# Reading a nanobody interface with BrnT toxin

The target is a BrnT family toxin from Desulfovibrionaceae.

Target sequence: MRFAWDEDKNTSNFYKHGLWLEDAWAVFQGPMTIRVDDRRDYGETRYVALGCLENTIVFLAYALRDGAVRVISMRRANKAERKIYEAEAQV

Starting nanobody, numbered sequentially like the target: QVQLQESGGGLVQAGGSLRLSCKASGILVSTNMMTWYRQAPGKERELVALIFPGGGTLTVDSVKGRFTISRDNVQNTVYLEMNNLKPEDTAVYYCNAFNFKANRDYWGQGTQVTVSS

Backbone model:
Amino acid sequence: MRFAWDEDKNTSNFYKHGLWLEDAWAVFQGPMTIRVDDRRDYGETRYVALGCLENTIVFLAYALRDGAVRVISMRRANKAERKIYEAEAQV
Amino acid sequence: QVQLQESGGGLVQAGGSLRLSCKASGILVSTNMMTWYRQAPGKERELVALIFPGGGTLTVDSVKGRFTISRDNVQNTVYLEMNNLKPEDTAVYYCNAFNFKANRDYWGQGTQVTVSS
Repeated sequence: MRFAWDEDKNTSNFYKHGLWLEDAWAVFQGPMTIRVDDRRDYGETRYVALGCLENTIVFLAYALRDGAVRVISMRRANKAERKIYEAEAQV
Repeated sequence: QVQLQESGGGLVQAGGSLRLSCKASGILVSTNMMTWYRQAPGKERELVALIFPGGGTLTVDSVKGRFTISRDNVQNTVYLEMNNLKPEDTAVYYCNAFNFKANRDYWGQGTQVTVSS
């Protein structure tokens, strides 16, 4: 299993959200809520999760494929998502 | 030396249950992403369930509601509880450990699960 991201996506994620995808490894170290992302047919199974990066609750999209955790995007959670995280991801 | 040792496989009737264990040494199950894979004859190895270091879990749709991944950090062991087993669950089940910081993984030898109708 590898941990990876697309460098163009990493750059665009930072411009759009102020977060680097390369920092997502830290989110997997703490409590998370995880769901399959079936909103579209992506040609692969994708997941969405709420987790914590430092003191910030984040929304994380990723895929699991052929031995890799591939990070797709990461942004700060909105108010509704923070409430979900606080209710479901007990410490 | 890192070792992962699977156990708990065997022959079971359809509708039955098994619990697989993966005992780790040389690494901690609490600091690695622990994953169960399976491989049926003539098929590619597929992910079944995983548990992240932070405790979040994921199971694939084909076994959701029937299989549960868990771990015991004191025993340094990961489990796969398999209920309502079906013939299509027949496979060799493998334990995998992945460390995000080291970007490295380790594999067990596998344990055979055979579900008869």

Every structure and binding outcome here comes from computation, not from experiment.

## The CDR2 and CDR3 contacts

Candidate 1: Binder Leu50 packs against target Leu64, and binder Phe98 against target Met1, Arg2 and Phe3. What does L50K+F98T do?

Result: It is predicted to destabilize the complex severely, so the starting design remains the parent, the design on which each candidate is built and against which it is judged. No reliable pose emerges. Trading two hydrophobic side chains for polar ones probably costs packing, though their effects cannot be separated.

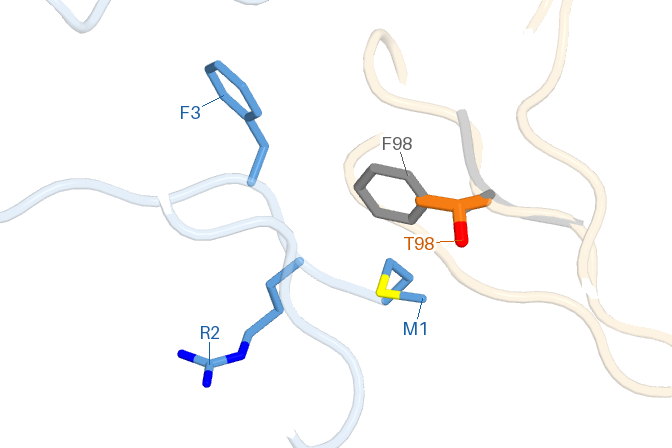
F98T is laid onto the parent's pose near target Met1, Arg2 and Phe3, with the old side chain gray, the new one orange and target residues blue. Here and below, any dashes link polar atoms that lie close in one sampled model; the text follows the consensus of the predictions, so the two can differ.

Candidate 2: Binder Gly54, in CDR2, makes a backbone-to-backbone hydrogen bond with target Phe28. How does G54V fare?

Result: It is predicted to weaken binding greatly and is discarded. The model cannot place the binder confidently. Glycine allows close approach and unusual backbone angles, and this hydrogen bond may need either.

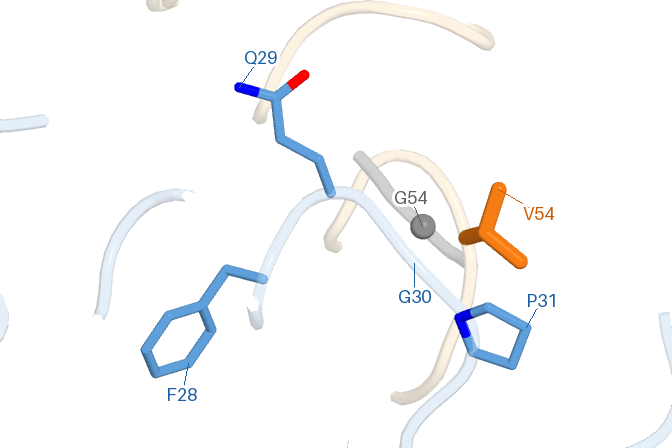
G54V is shown beside target Phe28, Gln29, Gly30 and Pro31.

Candidate 3: Binder Gly56 only grazes target Ile34. What follows from G56M?

Result: The candidate underperforms in silico, and the parent stays. Without a dependable pose, there are no contacts to explain why.

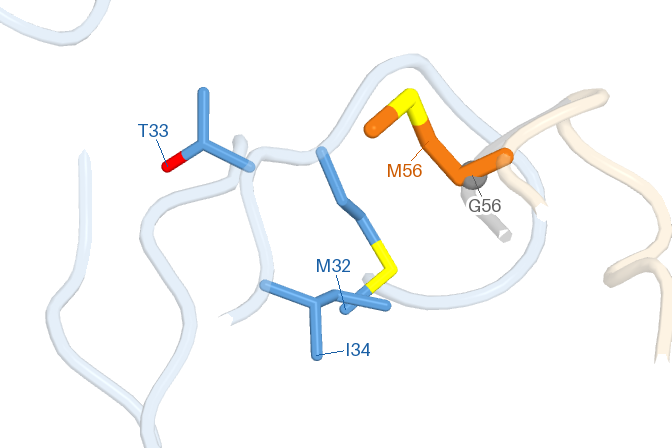
G56M is shown with target Met32, Thr33 and Ile34.

Candidate 4: Binder Leu58 rests against target Tyr47. What is the effect of L58N?

Result: It is predicted to strengthen binding greatly and becomes the parent. Asn58 packs against target Tyr47, Tyr62 and Leu64 and hydrogen-bonds to Tyr62. An amide likely suits this spot because tyrosines offer polar hydroxyls as well as rings.

Elsewhere, binder Phe52 gains target Val69, and binder Asp61 hydrogen-bonds to target Thr45. Binder Phe100 loses Val69, and binder Asn103 loses its hydrogen bond to the target Phe3 backbone.

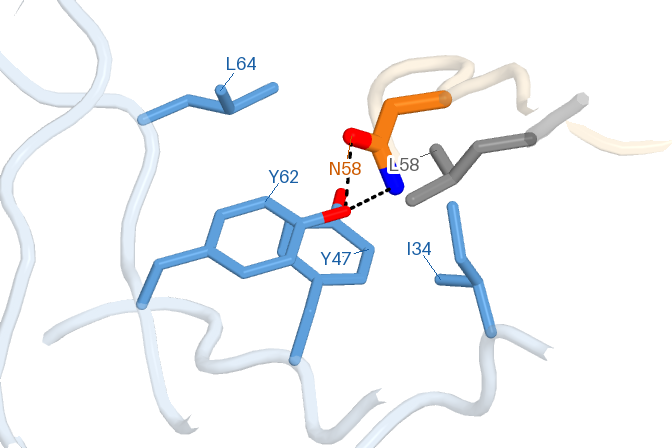
L58N is shown among target Ile34, Tyr47, Tyr62 and Leu64.

## CDR1, CDR2 and the hydrophobic patch

Candidate 5: Binder Met33 contacts target Val69, and binder Pro53 contacts target Gln29. What happens with M33L+P53I?

Result: The pair is predicted to be highly damaging and is dropped, with no trustworthy pose. Losing proline could loosen the CDR2 turn, or branched leucine could fit less well than flexible methionine. Neither edit is tested alone.

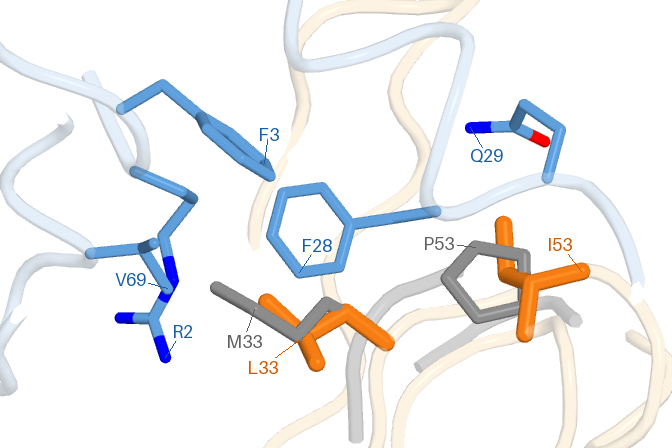
M33L+P53I is shown near target Arg2, Phe3, Phe28, Gln29 and Val69.

Candidate 6: Binder Thr35 has no consistent target contact, while binder Phe52 packs against target Phe28, Met32, Ile34, Tyr62 and Val69. How does T35W+F52G compare with the parent?

Result: It underperforms by a wide margin in silico and is set aside. The binder's placement is uncertain. Removing the ring presumably empties a hydrophobic patch, although the bulky tryptophan may cause trouble of its own.

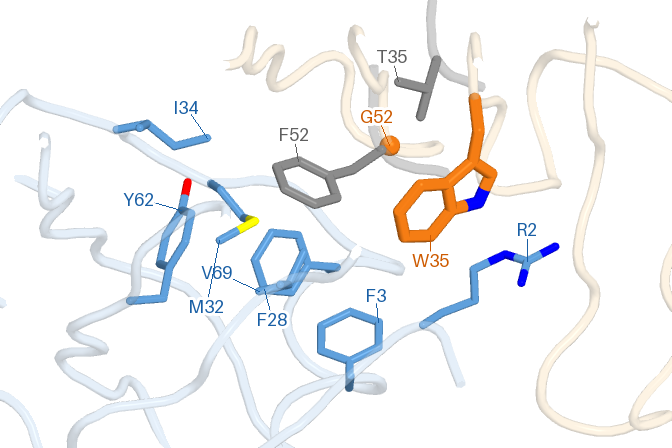
T35W+F52G is shown with target residues including Phe28, Met32, Ile34, Tyr62 and Val69.

Candidate 7: Binder Gly56 still only brushes target Ile34. What does G56M do in the parent carrying Asn58?

Result: Here it is predicted to improve binding and is carried forward. Met56 packs against target Met32 and Ile34, while binder Leu50 loses contact with target Leu64. Asn58 is the only difference from candidate 3, so it may settle CDR2 where methionine can reach this greasy surface. An edit's predicted value can depend on its neighbours.

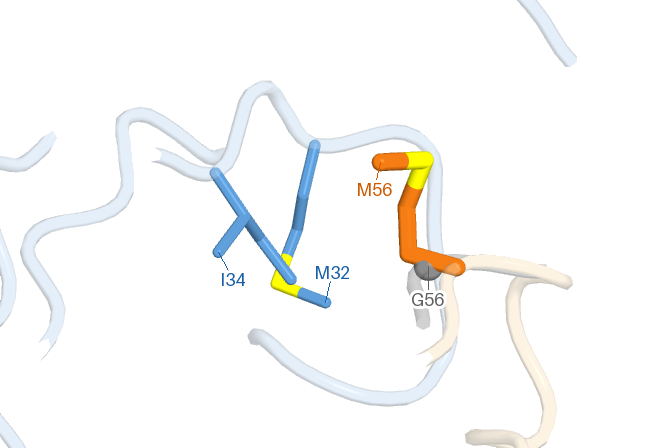
G56M is shown against target Met32 and Ile34.

## The Arg2 flank and the CDR2 turn

Candidate 8: Binder Asn96, at the base of CDR3, makes only glancing contact with target Arg2. What comes of N96I?

Result: It is predicted to impair binding sharply and is not kept. Ile96 touches Arg2 just as lightly. Binder Leu47 shifts from target Gly67 to Leu64, which binder Leu50 also regains. These small changes do not explain so large a loss.

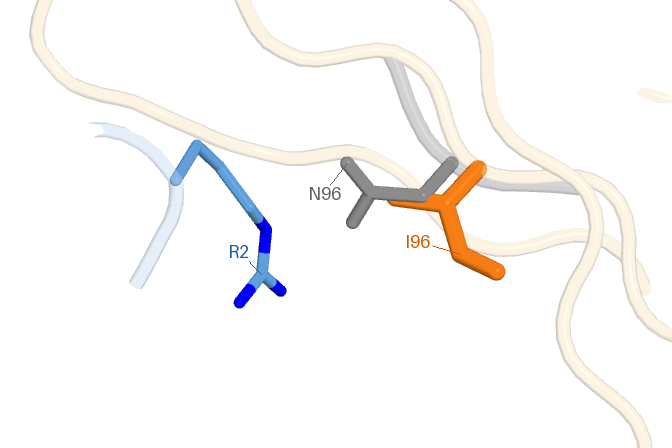
N96I is shown beside target Arg2.

Candidate 9: Binder Gly54 hydrogen-bonds to the backbone of target Phe28. What is expected of G54Y?

Result: A large destabilization of the complex is predicted, so the parent stands. Tyr54 packs against target Gln29, Gly30, Pro31 and Val91, but the backbone bond disappears. Binder Phe52 loses target Tyr62 and Val69, and binder Pro53 loses Gln29. Binder Met33 and Phe100 pick up target Phe3 and Gln29, respectively. As with valine, a side chain here seems to disrupt the close fit of CDR2, and the added contacts do not compensate.

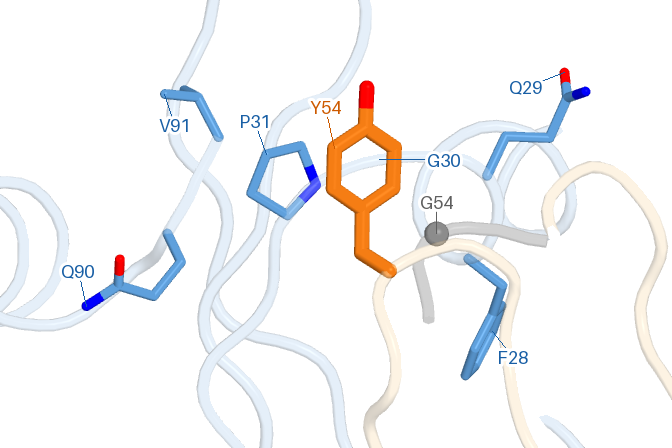
G54Y is shown with target Phe28, Gln29, Gly30, Pro31, Gln90 and Val91.

Candidate 10: Binder Met56 lies against target Met32 and Ile34, and binder Ala102 has no lasting target contact. How does M56N+A102T perform?

Result: It outperforms the parent in silico, and both edits are kept. Asn56 retains the packing and adds a hydrogen bond to the target Met32 backbone, while Thr102 makes no steady contact. The new bond is a plausible cause, but the paired edits leave the credit unassigned.

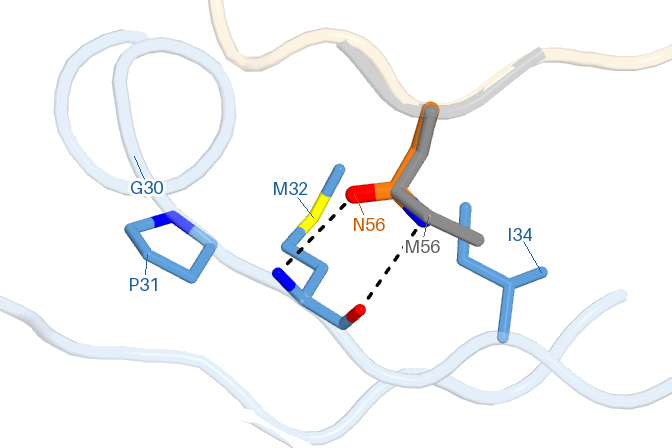
M56N is shown beside target Gly30, Pro31, Met32 and Ile34.

Candidate 11: Binder Asn96 skims target Arg2, while binder Asp105 packs against that arginine and forms a salt bridge with it. What does N96H+D105N change?

Result: It is predicted to weaken binding and is rejected. His96 packs against Arg2, but Asn105 hardly reaches it. Losing the charge pair may outweigh the added packing, though histidine could also contribute to the loss.

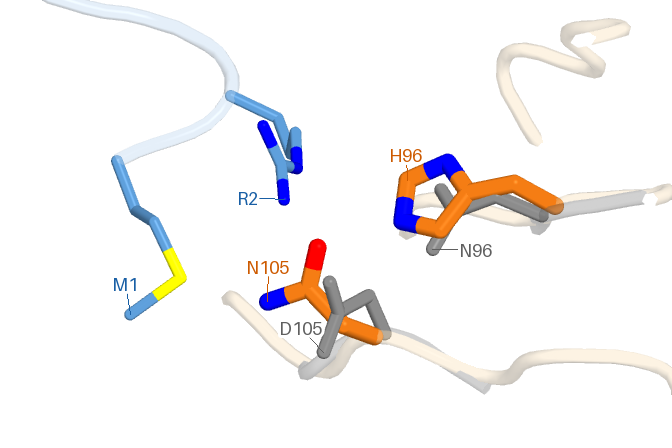
N96H+D105N is shown near target Met1 and Arg2.

## The aromatic contacts and their neighbours

Candidate 12: Binder Phe52 spans the patch from target Phe28 to Val69, and binder Phe98 packs against target Arg2 and Phe3. What about F52S+F98Y?

Result: These edits are predicted to be very damaging, and neither is retained. Ser52 touches only target Phe28, hydrogen-bonding to its backbone, and Tyr98 exchanges target Phe3 for Met1. Binder Met33 moves from target Arg2 and Val69 to Phe3 and Phe28. Binder Asn56 gains a hydrogen bond to the target Gly30 backbone, while binder Asn58 loses target Tyr47. The new polar bonds probably cannot replace the ring's broad packing, though Tyr98 may share the blame.

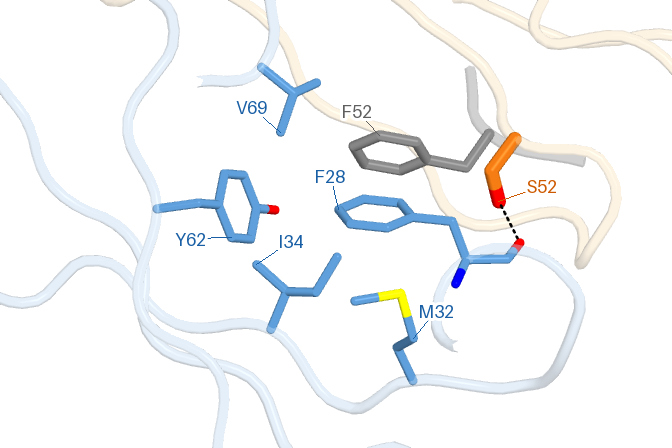
F52S is shown with target Phe28, Met32, Ile34, Tyr62 and Val69.

Candidate 13: Binder Pro53 touches target Gln29, and binder Gly54 bonds to the target Phe28 backbone. How does the complex respond to P53A+G54T?

Result: Binding is predicted to weaken drastically, leaving the parent in place. No convincing pose is found. The outcome fits the earlier replacements of Gly54, so the cost of losing proline remains unknown.

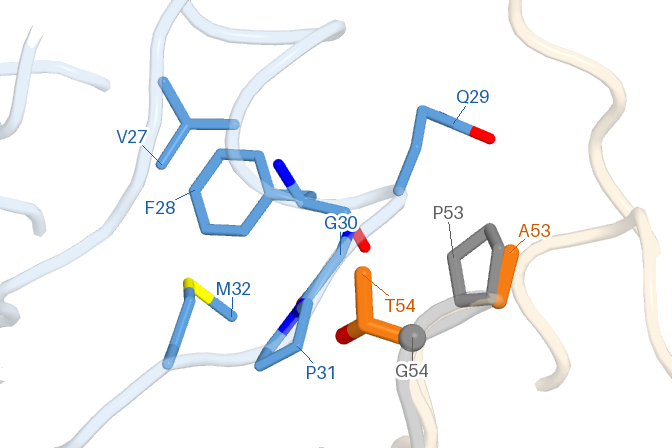
P53A+G54T is laid onto the parent's pose beside target residues Val27 through Met32.

Candidate 14: Binder Asn56 packs against target Met32 and Ile34 and bonds to the Met32 backbone. Binder Phe100 packs against target Phe3, Trp25 and Phe28. What does N56R+F100L do?

Result: It is predicted to destabilize the complex heavily and goes no further. The model settles on no clear pose. Arginine's charge may suit the hydrophobic surface poorly, leucine may cover the aromatic cluster less well than a ring, or both.

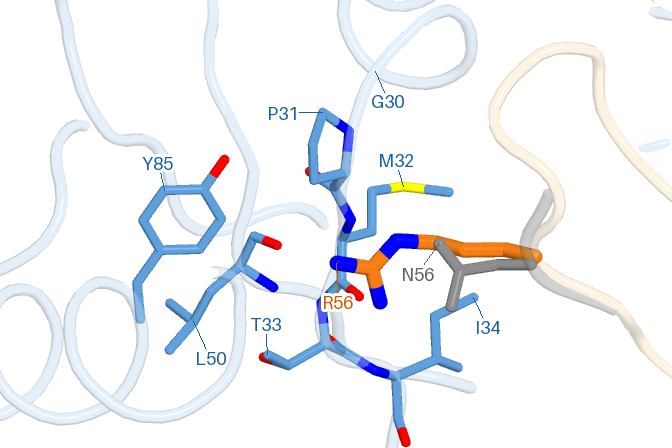
N56R is laid onto the parent's pose near target residues including Gly30, Pro31, Met32 and Ile34.

Candidate 15: Binder Phe52 contacts target Phe28, Met32, Ile34, Tyr62 and Val69. What is the outcome of F52M alone?

Result: It is predicted to impair binding severely, so Phe52 stays. Met52 reaches only target Phe28. Binder Met33 moves from target Arg2 to Met1, binder Leu47 loses target Gly67, and binder Asp105 no longer packs against Arg2. Hydrophobicity alone appears insufficient: the patch seems to need a broad, rigid ring, consistent with the glycine and serine candidates.

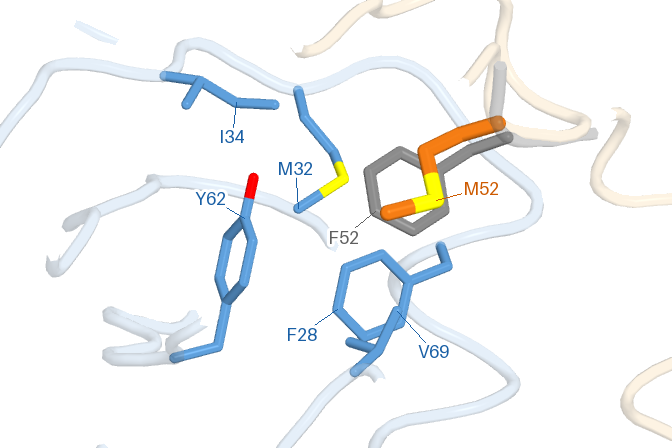
F52M is shown among target Phe28, Met32, Ile34, Tyr62 and Val69.

## Around the rim

Candidate 16: Binder Asp105 forms a salt bridge with target Arg2. How does D105Y fare?

Result: It underperforms in silico and is left out. Tyr105 makes only slight contact with Arg2. Like asparagine, it lacks a negative charge, which suggests that the salt bridge matters.

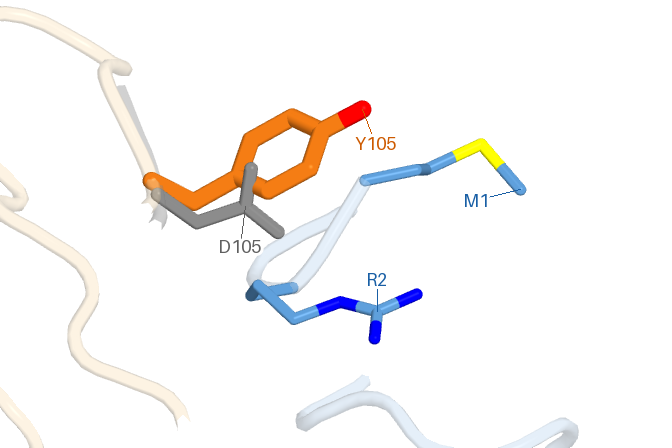
D105Y is shown near target Met1 and Arg2.

Candidate 17: Binder Gly54 pairs its backbone with that of target Phe28. What follows from G54K?

Result: Much weaker binding is predicted, and the edit is discarded. No reliable pose forms. Flexible, charged lysine joins valine, tyrosine and threonine, suggesting that the difficulty is having a side chain here, whatever its chemistry.

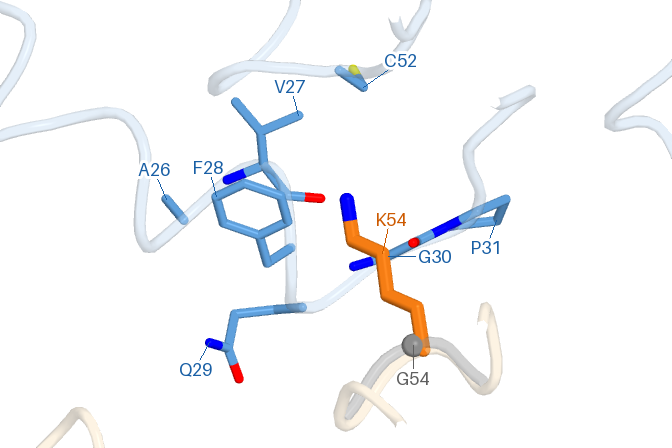
G54K is laid onto the parent's pose near target residues Ala26 through Pro31 and Cys52.

Candidate 18: Binder Asn56 hydrogen-bonds to the target Met32 backbone and packs against Met32 and Ile34. What does N56G do?

Result: The reversion is predicted to impair binding, and Asn56 is retained. Gly56 loses the bond and only grazes Ile34. Because binder Thr102 is unchanged, this isolates a predicted benefit of asparagine over glycine, likely from bonding and packing together.

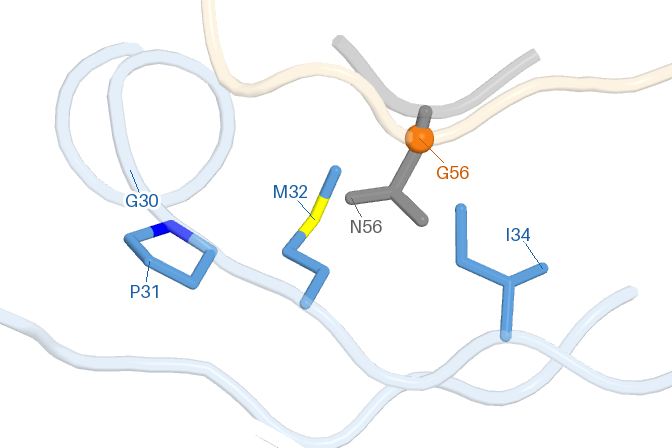
N56G is shown beside target Gly30, Pro31, Met32 and Ile34.

Candidate 19: Binder Thr57 lightly touches target Ile34, as binder Asn96 does target Arg2. How does T57E+N96I compare?

Result: It is predicted to be strongly damaging and is not adopted. Glu57 has no stable target contact, and Ile96 still only skims Arg2. Binder Leu47 again moves from target Gly67 to Leu64, and binder Asn58 loses its packing against target Tyr62. N96I alone was already costly in an earlier parent, so it may account for the loss without any harm from Glu57.

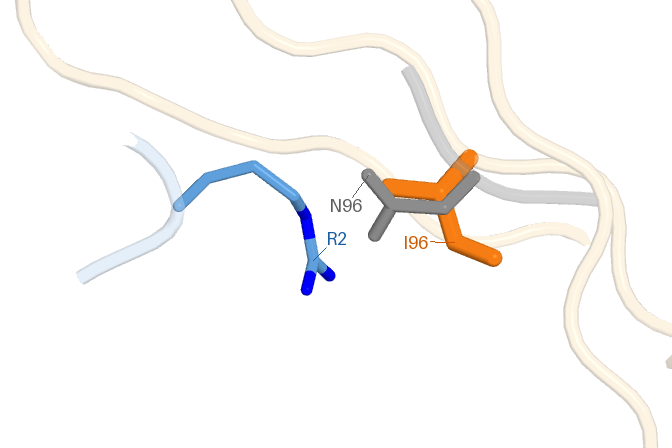
N96I is shown with target Arg2.

## What this target wants

The best design is candidate 10, which carries G56N+L58N+A102T relative to the start. It is predicted to bind far more strongly than the starting nanobody, with a confidently modelled interface.

Final sequence: QVQLQESGGGLVQAGGSLRLSCKASGILVSTNMMTWYRQAPGKERELVALIFPGGNTNTVDSVKGRFTISRDNVQNTVYLEMNNLKPEDTAVYYCNAFNFKTNRDYWGQGTQVTVSS

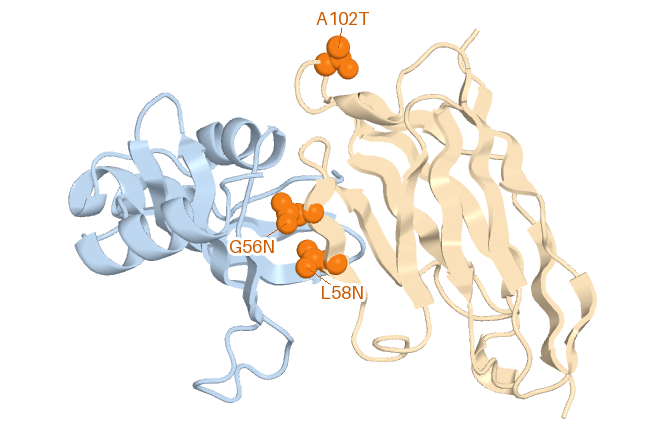
The final complex is shown with the target pale blue, the binder pale orange and the side chains that differ from the start as orange spheres.

The predictions favor an interface centred on CDR2. Binder position 52 wants phenylalanine to cover target Phe28, Met32, Ile34, Tyr62 and Val69, and position 54 wants glycine for the backbone bond to Phe28. Asparagine at binder position 58 combines packing with a hydrogen bond to target Tyr62. With that in place, position 56 favors a side chain against target Met32 and Ile34, and asparagine there also bonds to the backbone.

In CDR3, the predictions favor a negative charge at binder position 105 opposite target Arg2, and keeping Asn96 despite its slight contact. Binder Phe98 and Phe100 cover target Arg2, Phe3, Trp25 and Phe28 between them. Both are sensible to keep, as are binder Met33 and Pro53, although all four were changed only in pairs. Binder Thr102 has no demonstrated role.

The predictions argue against side chains at binder position 54, loss of the ring at 52, isoleucine at 96 and neutral replacements at 105, even when such edits add contacts elsewhere.